Q: The target is the NfeD-like C-terminal domain-containing protein, with this sequence: MSEQTPVGRTGLVTTTIPVGGMGEVRVAIAGGTSTYGAYGVDRTVPVPTGTRVGVVELFPPRTIVVAPVDLTPRD

The starting nanobody is: QVQLQESGGGLVQPGGSLRLSCAASGFTFSSTLMRWYRQAPGEEREFVAFINGGGSITNYADSVKGRFTISRDNGKNTLYLQMNSLKPEDTAVYFCVADPSVDYESWGQGTQVTVSS

Predicted complex (target, then binder):
Amino acid sequence: MSEQTPVGRTGLVTTTIPVGGMGEVRVAIAGGTSTYGAYGVDRTVPVPTGTRVGVVELFPPRTIVVAPVDLTPRD
Amino acid sequence: QVQLQESGGGLVQPGGSLRLSCAASGFTFSSTLMRWYRQAPGEEREFVAFINGGGSITNYADSVKGRFTISRDNGKNTLYLQMNSLKPEDTAVYFCVADPSVDYESWGQGTQVTVSS
Repeated sequence: MSEQTPVGRTGLVTTTIPVGGMGEVRVAIAGGTSTYGAYGVDRTVPVPTGTRVGVVELFPPRTIVVAPVDLTPRD
Repeated sequence: QVQLQESGGGLVQPGGSLRLSCAASGFTFSSTLMRWYRQAPGEEREFVAFINGGGSITNYADSVKGRFTISRDNGKNTLYLQMNSLKPEDTAVYFCVADPSVDYESWGQGTQVTVSS
């Protein structure tokens, strides 16, 4: 069974992404949820727990780059 | 070794256009998220735009949305920023930024854009 990519999906920050560092984001994928280590696209601002985000890139195997919904393409 | 070289900056009148380029090497460009930042004198660096490795996901800071377009040519390992309807407030050094690995972001040296009547 092929794995689905998290890129293009939405997720929820479950551990705050600090300035210049990594947090955690939960993404609905593969019929369930998966938690990824996550960096923000703009590493100069934090992304707090509870923020809805879009996944913009994957660093294999399980680290993603995310942007808050206001900064992701949704149109 | 990651190398990023910006070009295309210069002096332009308000309302004018410029196209910035960033030549990239030393990493797999086509799978790497790329960003533009800018910094005016005496100010902090400001996010401008991002584009994912495949080019399918882009977004912009509110201050440039509708005027700037980020794009990439993965065949030439080159990132672009098309800047239209330029304003004096866009005056800054513009930086190409790459995330070739999870723990590093790599910055170019920057190219100066000056918008002045």

A: All structures and binding effects discussed here are computed, not measured.

Q: Numbering each chain sequentially, what does p.Asn52Pro + p.Thr58Tyr do in the binder's CDR2?

A: It is expected to hurt. Neither version docks convincingly, so contacts cannot explain why. The starting design remains the running best.

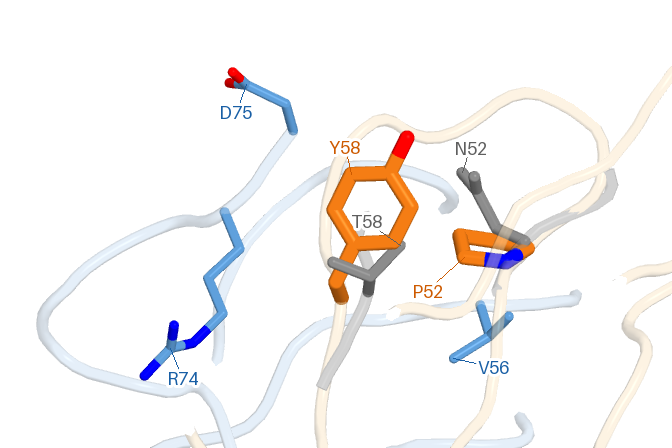
p.Asn52Pro + p.Thr58Tyr near target Val56, Arg74 and Asp75, with the old binder overlaid on the new pose, old side chains gray, new ones orange and target residues blue. Only one of the repeated predictions is pictured each time, with dashes for its possible hydrogen bonds; the text follows the consensus of the predictions, so the two can differ.

Q: What about p.Asp99Tyr + p.Glu105Asp in CDR3?

A: This large predicted gain becomes the running best. A defined binding mode emerges: binder Tyr99 hydrogen-bonds to the target's Gly40 backbone and rests against its Val41, Arg43, Phe59 and Val65, while binder Asp105 forms a salt bridge with target Arg43. A ring with a polar tip plausibly suits this largely hydrophobic patch, though the substitutions share the credit.

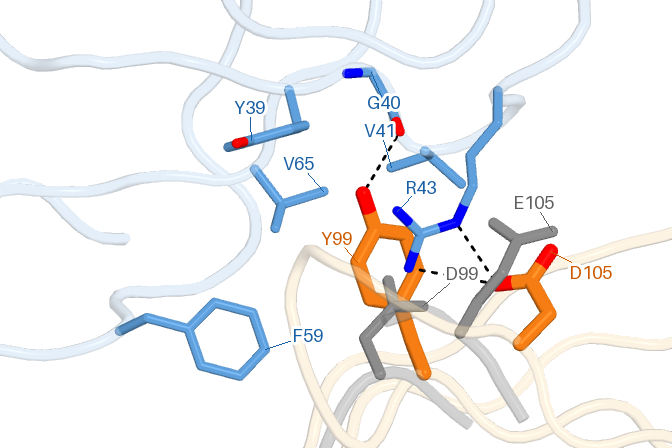
p.Asp99Tyr + p.Glu105Asp with target Gly40, Val41, Arg43, Phe59 and Val65.

Q: And p.Val102Asp + p.Asp105Glu, also in CDR3?

A: The candidate is expected to bind far worse. Binder Val102 lies against target Tyr39 and Phe59, its backbone bonded to target Arg43; the candidate has no reliable placement. A carboxylate may be unwelcome beside those rings, and lengthening the acid may disturb the salt bridge.

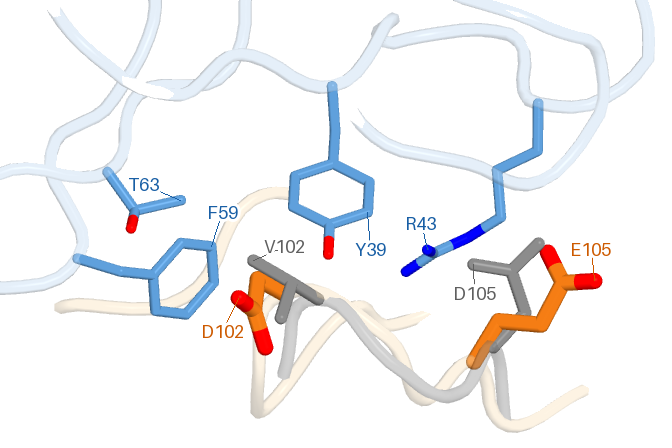
p.Val102Asp + p.Asp105Glu overlaid on the earlier pose, with target Tyr39, Arg43 and Phe59.

Q: How does p.Tyr99Asp + p.Pro100Trp fare?

A: It is a large predicted loss. Binder Tyr99's contacts go, bulky tryptophan replaces a proline that only grazes target Phe59, and the docking becomes uncertain. Losing the tyrosine is a likely contributor.

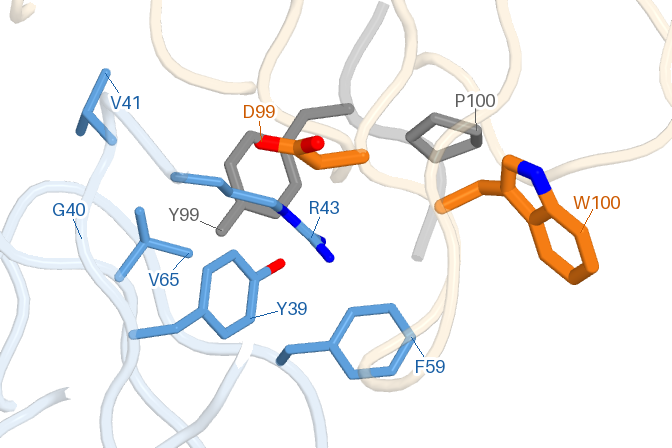
p.Tyr99Asp + p.Pro100Trp with target Gly40, Val41, Arg43 and Phe59.

Q: What comes of p.Leu33Lys + p.Asp105Asn?

A: The pair is expected to hurt badly, leaving no trustworthy pose. In the binder's CDR1, Leu33 sits against target Val41 and Val56, probably a poor place for a charge. Neutral asparagine also cannot keep the salt bridge to target Arg43.

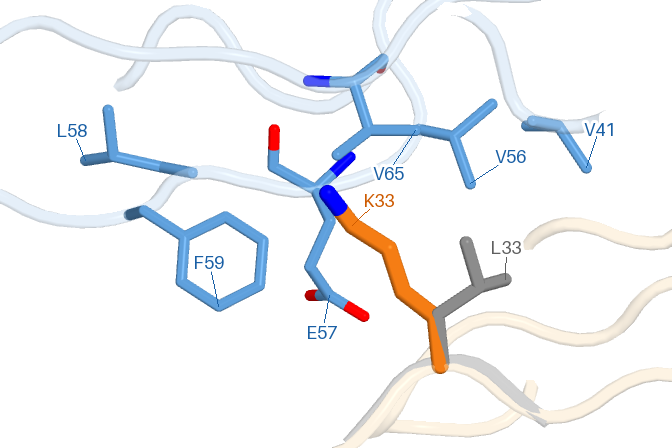
p.Leu33Lys overlaid on the earlier pose, with target Val41, Val56 and Val65.

Q: Consider p.Ser31Asn + p.Tyr99Leu.

A: That candidate is far inferior by the score. Either residue at binder position 31, in CDR1, merely brushes target Glu57. Of the tyrosine's partners, leucine keeps only target Phe59, and the backbones of binder Ser101 and Tyr104 let go of target Arg43. Hydrophobicity alone seems insufficient at position 99.

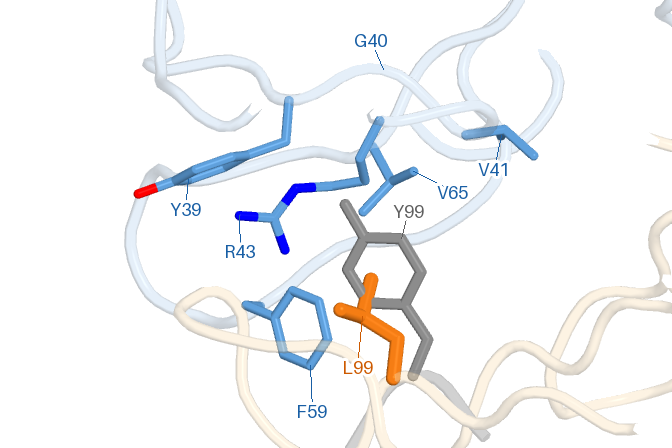
p.Tyr99Leu with target Gly40, Val41, Arg43, Phe59 and Val65.

Q: What about p.Phe50Tyr + p.Thr58Ser in CDR2 + p.Asp103Glu in CDR3?

A: The trio is expected to help and becomes the running best. Binder position 50 still covers target Val41, Val56 and Ala67, position 58 makes no lasting contact, and position 103 still skims target Arg43. Binder Leu33 shifts from target Val41 to Val65, but the contacts offer no clear explanation.

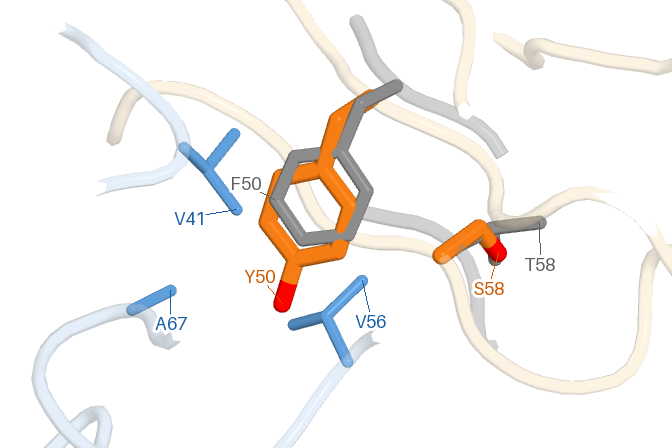
p.Phe50Tyr + p.Thr58Ser with target Val41, Val56 and Ala67.

Q: How does p.Tyr99Asp + p.Asp105Glu compare?

A: It is predicted to bind much worse. Binder Asp99 forms a salt bridge with target Arg43, while Glu105 touches that arginine without one, and the binder's Ser101 and Tyr104 backbones lose their bonds to it. The relocated charge pair apparently cannot replace the ring and these bonds.

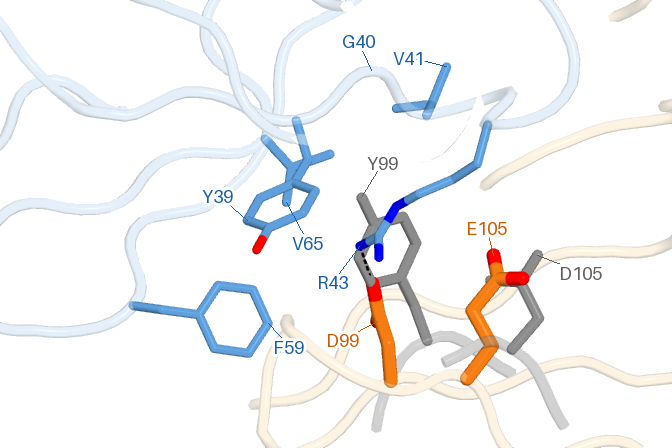
p.Tyr99Asp + p.Asp105Glu with target Gly40, Val41, Arg43 and Phe59.

Q: And p.Tyr104Glu + p.Asp105Glu?

A: A large loss is predicted. Binder position 104 gives up its backbone bond to target Arg43, and position 105 its salt bridge. Even binder Tyr99 slips off target Gly40, Val41 and Phe59, suggesting that the loop's contacts depend on one another.

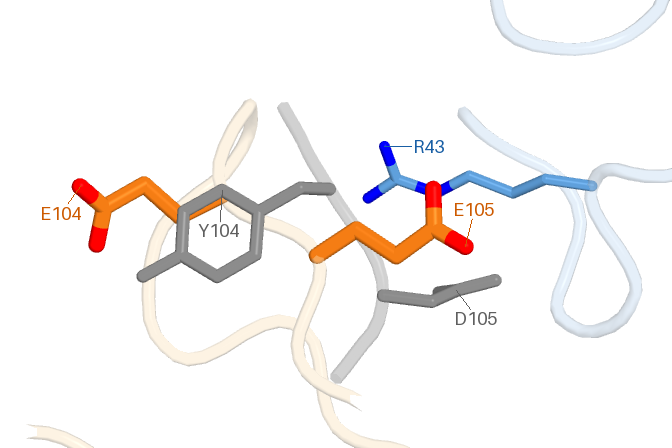
p.Tyr104Glu + p.Asp105Glu with target Arg43.

Q: In CDR2, what does p.Ile57Ser + p.Asn59Tyr do?

A: It is expected to make a much weaker binder. Serine loses the isoleucine's contact with target Val56, and binder Asn52 loses both its packing and its hydrogen bond there. The new tyrosine scarcely reaches target Pro68. The isoleucine may help hold CDR2 against this strand.

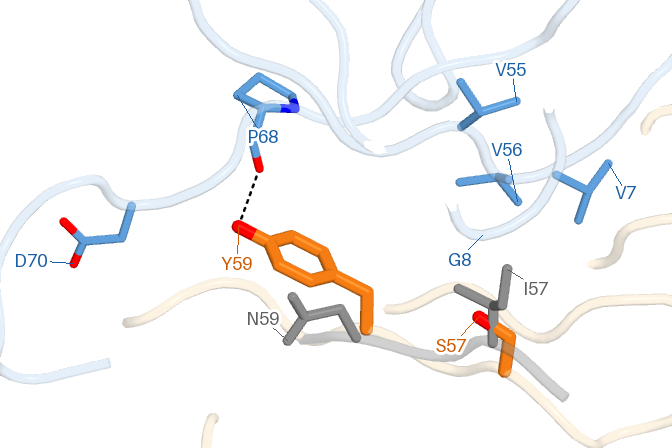
p.Ile57Ser + p.Asn59Tyr with target Val56 and Pro68.

Q: What about p.Asn59Gln + p.Val102Gln?

A: The candidate is inferior by the score. Binder position 59 stays off the target, while Gln102 retains the valine's contacts and adds target Thr63. Binder Asp105 nestles less closely against target Arg43, which may matter, as may a polar amide beside aromatic rings.

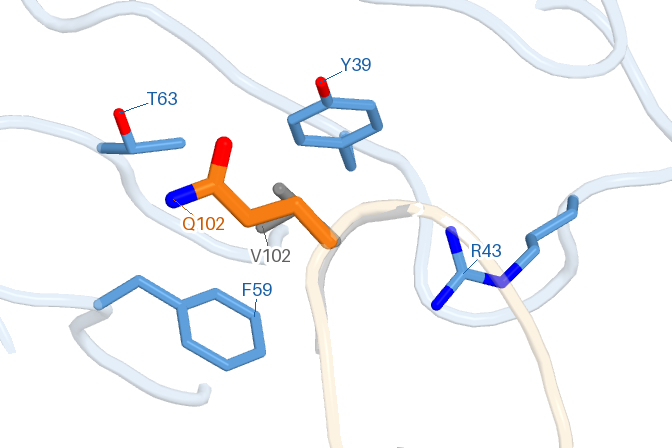
p.Val102Gln with target Tyr39, Arg43, Phe59 and Thr63.

Q: How does p.Tyr99Asp + p.Glu103Asp do?

A: It is expected to hurt greatly. Binder Asp99 bonds to target Tyr39 and Arg43 and touches Phe59, but abandons Gly40, Val41 and Val65; binder Asp103 loses even a glancing contact. New hydrogen bonds from CDR2 to the target's Leu71 backbone apparently fail to compensate.

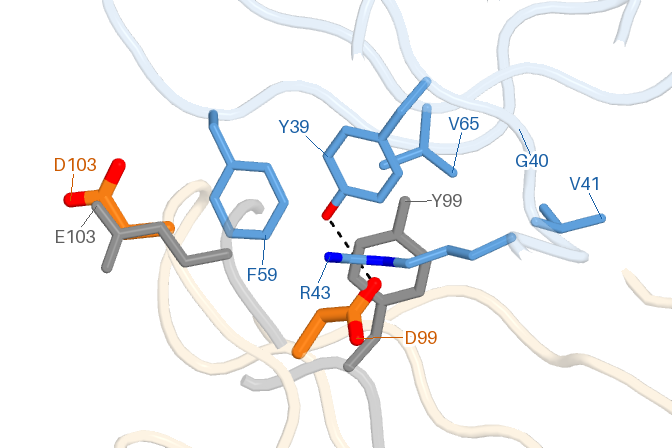
p.Tyr99Asp + p.Glu103Asp with target Tyr39, Gly40, Val41, Arg43 and Phe59.

Q: And p.Ser101Asn + p.Asp105Gln?

A: Binding is predicted to be far worse, with no dependable docking. Both original binder residues hold target Arg43, Ser101 through its backbone and Asp105 through its charge. Removing that charge is a plausible cause, though the asparagine may contribute.

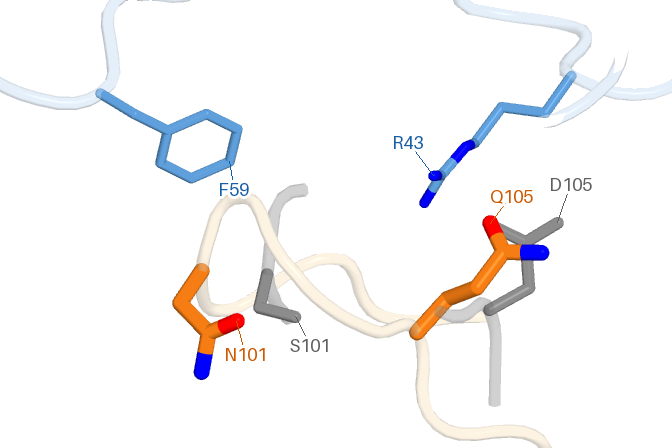
p.Ser101Asn + p.Asp105Gln with target Arg43 and Phe59.

Q: What happens with p.Ile57Tyr + p.Tyr104Phe?

A: This is a predicted loss. Binder Tyr57 keeps target Val56 and extends to Val7 and Gly8, and binder Phe104 preserves the backbone bond to target Arg43. Binder Leu33 trades target Val65 for Val41. Broader contact brings no benefit here, and the reason is unclear.

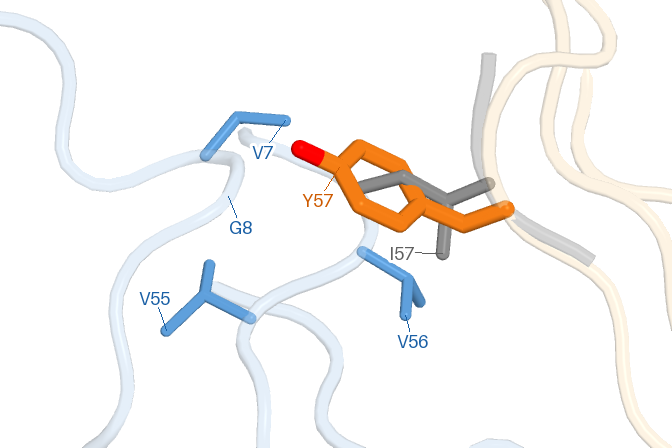
p.Ile57Tyr with target Val7, Gly8 and Val56.

Q: What about p.Gly53Ser + p.Pro100Met?

A: The candidate is expected to be a stronger binder and becomes the running best. In CDR2, binder Ser53 keeps the glycine's backbone bond to target Glu57 and adds one through its hydroxyl. Binder Leu33 also reaches that glutamate, and binder Asp62 no longer sits near the like-charged target Asp70. Binder Met100, like the proline, hardly meets target Phe59, so serine is the likelier contributor, though it is not tested alone.

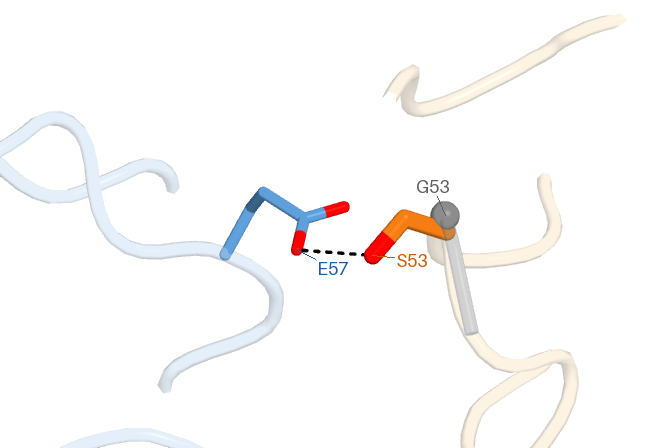
p.Gly53Ser with target Glu57.

Q: How does p.Ser53Thr + p.Ile57Asp fare?

A: It is far inferior by the score and has no settled pose. Aspartate puts a charge where isoleucine meets target Val56, and branched threonine may fit less well than serine against target Glu57. Either could be responsible.

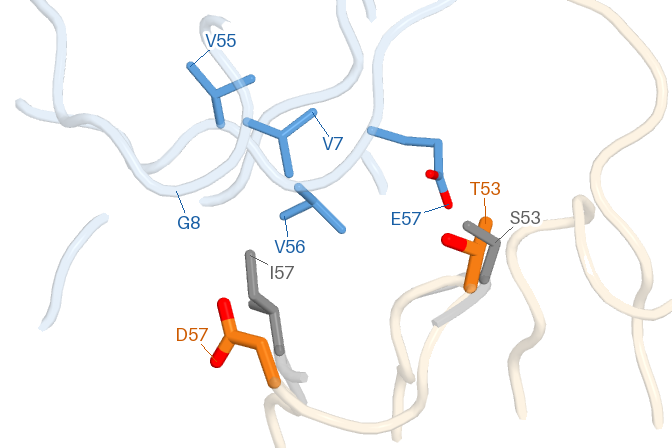
p.Ser53Thr + p.Ile57Asp overlaid on the earlier pose, with target Val56 and Glu57.

Q: And p.Met100Arg + p.Glu103Asp + p.Asp105Glu?

A: These are expected to hurt substantially. In the running best, binder Glu103 leans on and hydrogen-bonds to target Tyr39; the shorter aspartate does neither. Binder Glu105 loses the salt bridge to target Arg43, and binder Arg100 finds no steady partner. Each acid's length seems to matter.

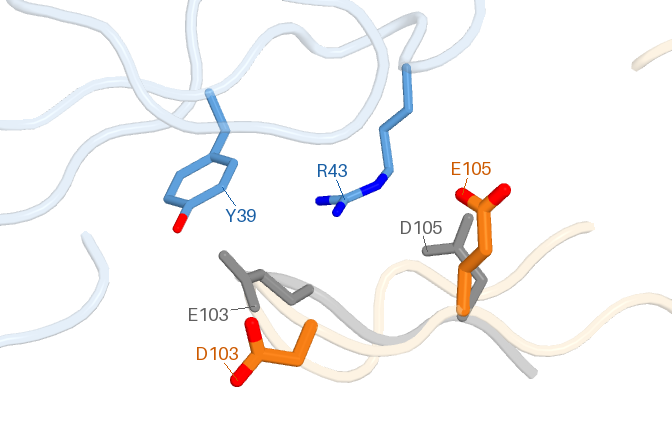
p.Glu103Asp + p.Asp105Glu with target Tyr39 and Arg43.

Q: What does p.Tyr50Phe + p.Tyr99Asp + p.Tyr104Asp do?

A: It brings a large predicted loss. Binder Phe50 keeps the same partners, and position 104 loses only a faint touch on target Arg43. Binder Asp99 reaches just target Tyr39 and Phe59, while binder Leu33, Arg35 and Tyr37 lose interactions with target Val56, Val41 and Asp42, respectively. Removing Tyr99 again looks costly.

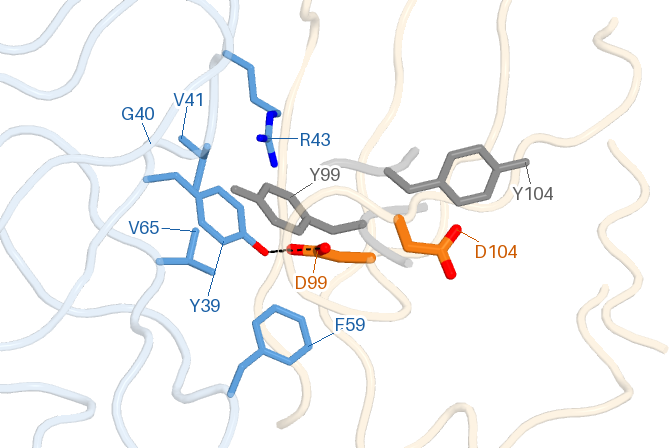
p.Tyr99Asp + p.Tyr104Asp with target Tyr39, Gly40, Val41, Arg43 and Phe59.

Q: Which design is best overall?

A: The one carrying p.Phe50Tyr + p.Gly53Ser + p.Thr58Ser + p.Asp99Tyr + p.Pro100Met + p.Asp103Glu + p.Glu105Asp. It has a confidently modelled interface and is predicted to bind far better than the start: QVQLQESGGGLVQPGGSLRLSCAASGFTFSSTLMRWYRQAPGEEREFVAYINSGGSISNYADSVKGRFTISRDNGKNTLYLQMNSLKPEDTAVYFCVAYMSVEYDSWGQGTQVTVSS

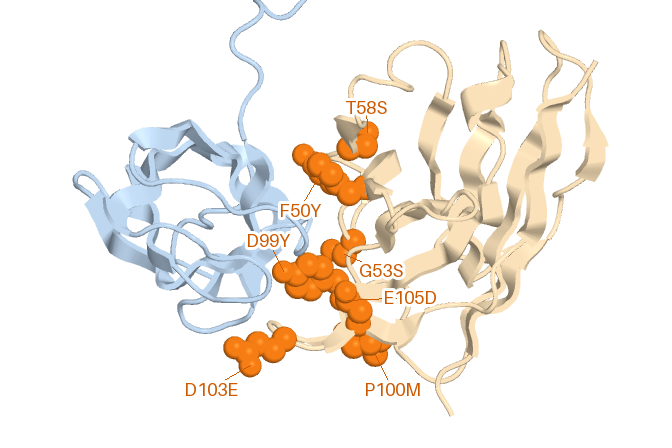
The final complex, target pale blue and binder pale orange, with side chains that differ from the start as orange spheres.

Q: What does this target want from a binder?

A: The predictions favor a CDR3 with tyrosine at 99, bonding to the target's Gly40 backbone and covering its Val41, Phe59 and Val65. Target Arg43 is best met by a short acid at binder position 105 and backbone hydrogen bonds from 101 and 102. Binder Val102 and the longer acid Glu103 suit target Tyr39.

Around target Val56, the models prefer hydrophobic side chains at binder positions 33, 50 and 57, with Asn52 bonding to the strand's backbone and a small hydroxyl at 53 for target Glu57. Binder Arg35 bonds to the target's Val41 backbone, and framework Tyr37 and Phe47 meet target Asp42.

The predictions argue against replacing binder Tyr99, lengthening or neutralizing Asp105, or putting charges at 33, 57 or 102. Since substitutions always come in groups, these single-position preferences remain inferences.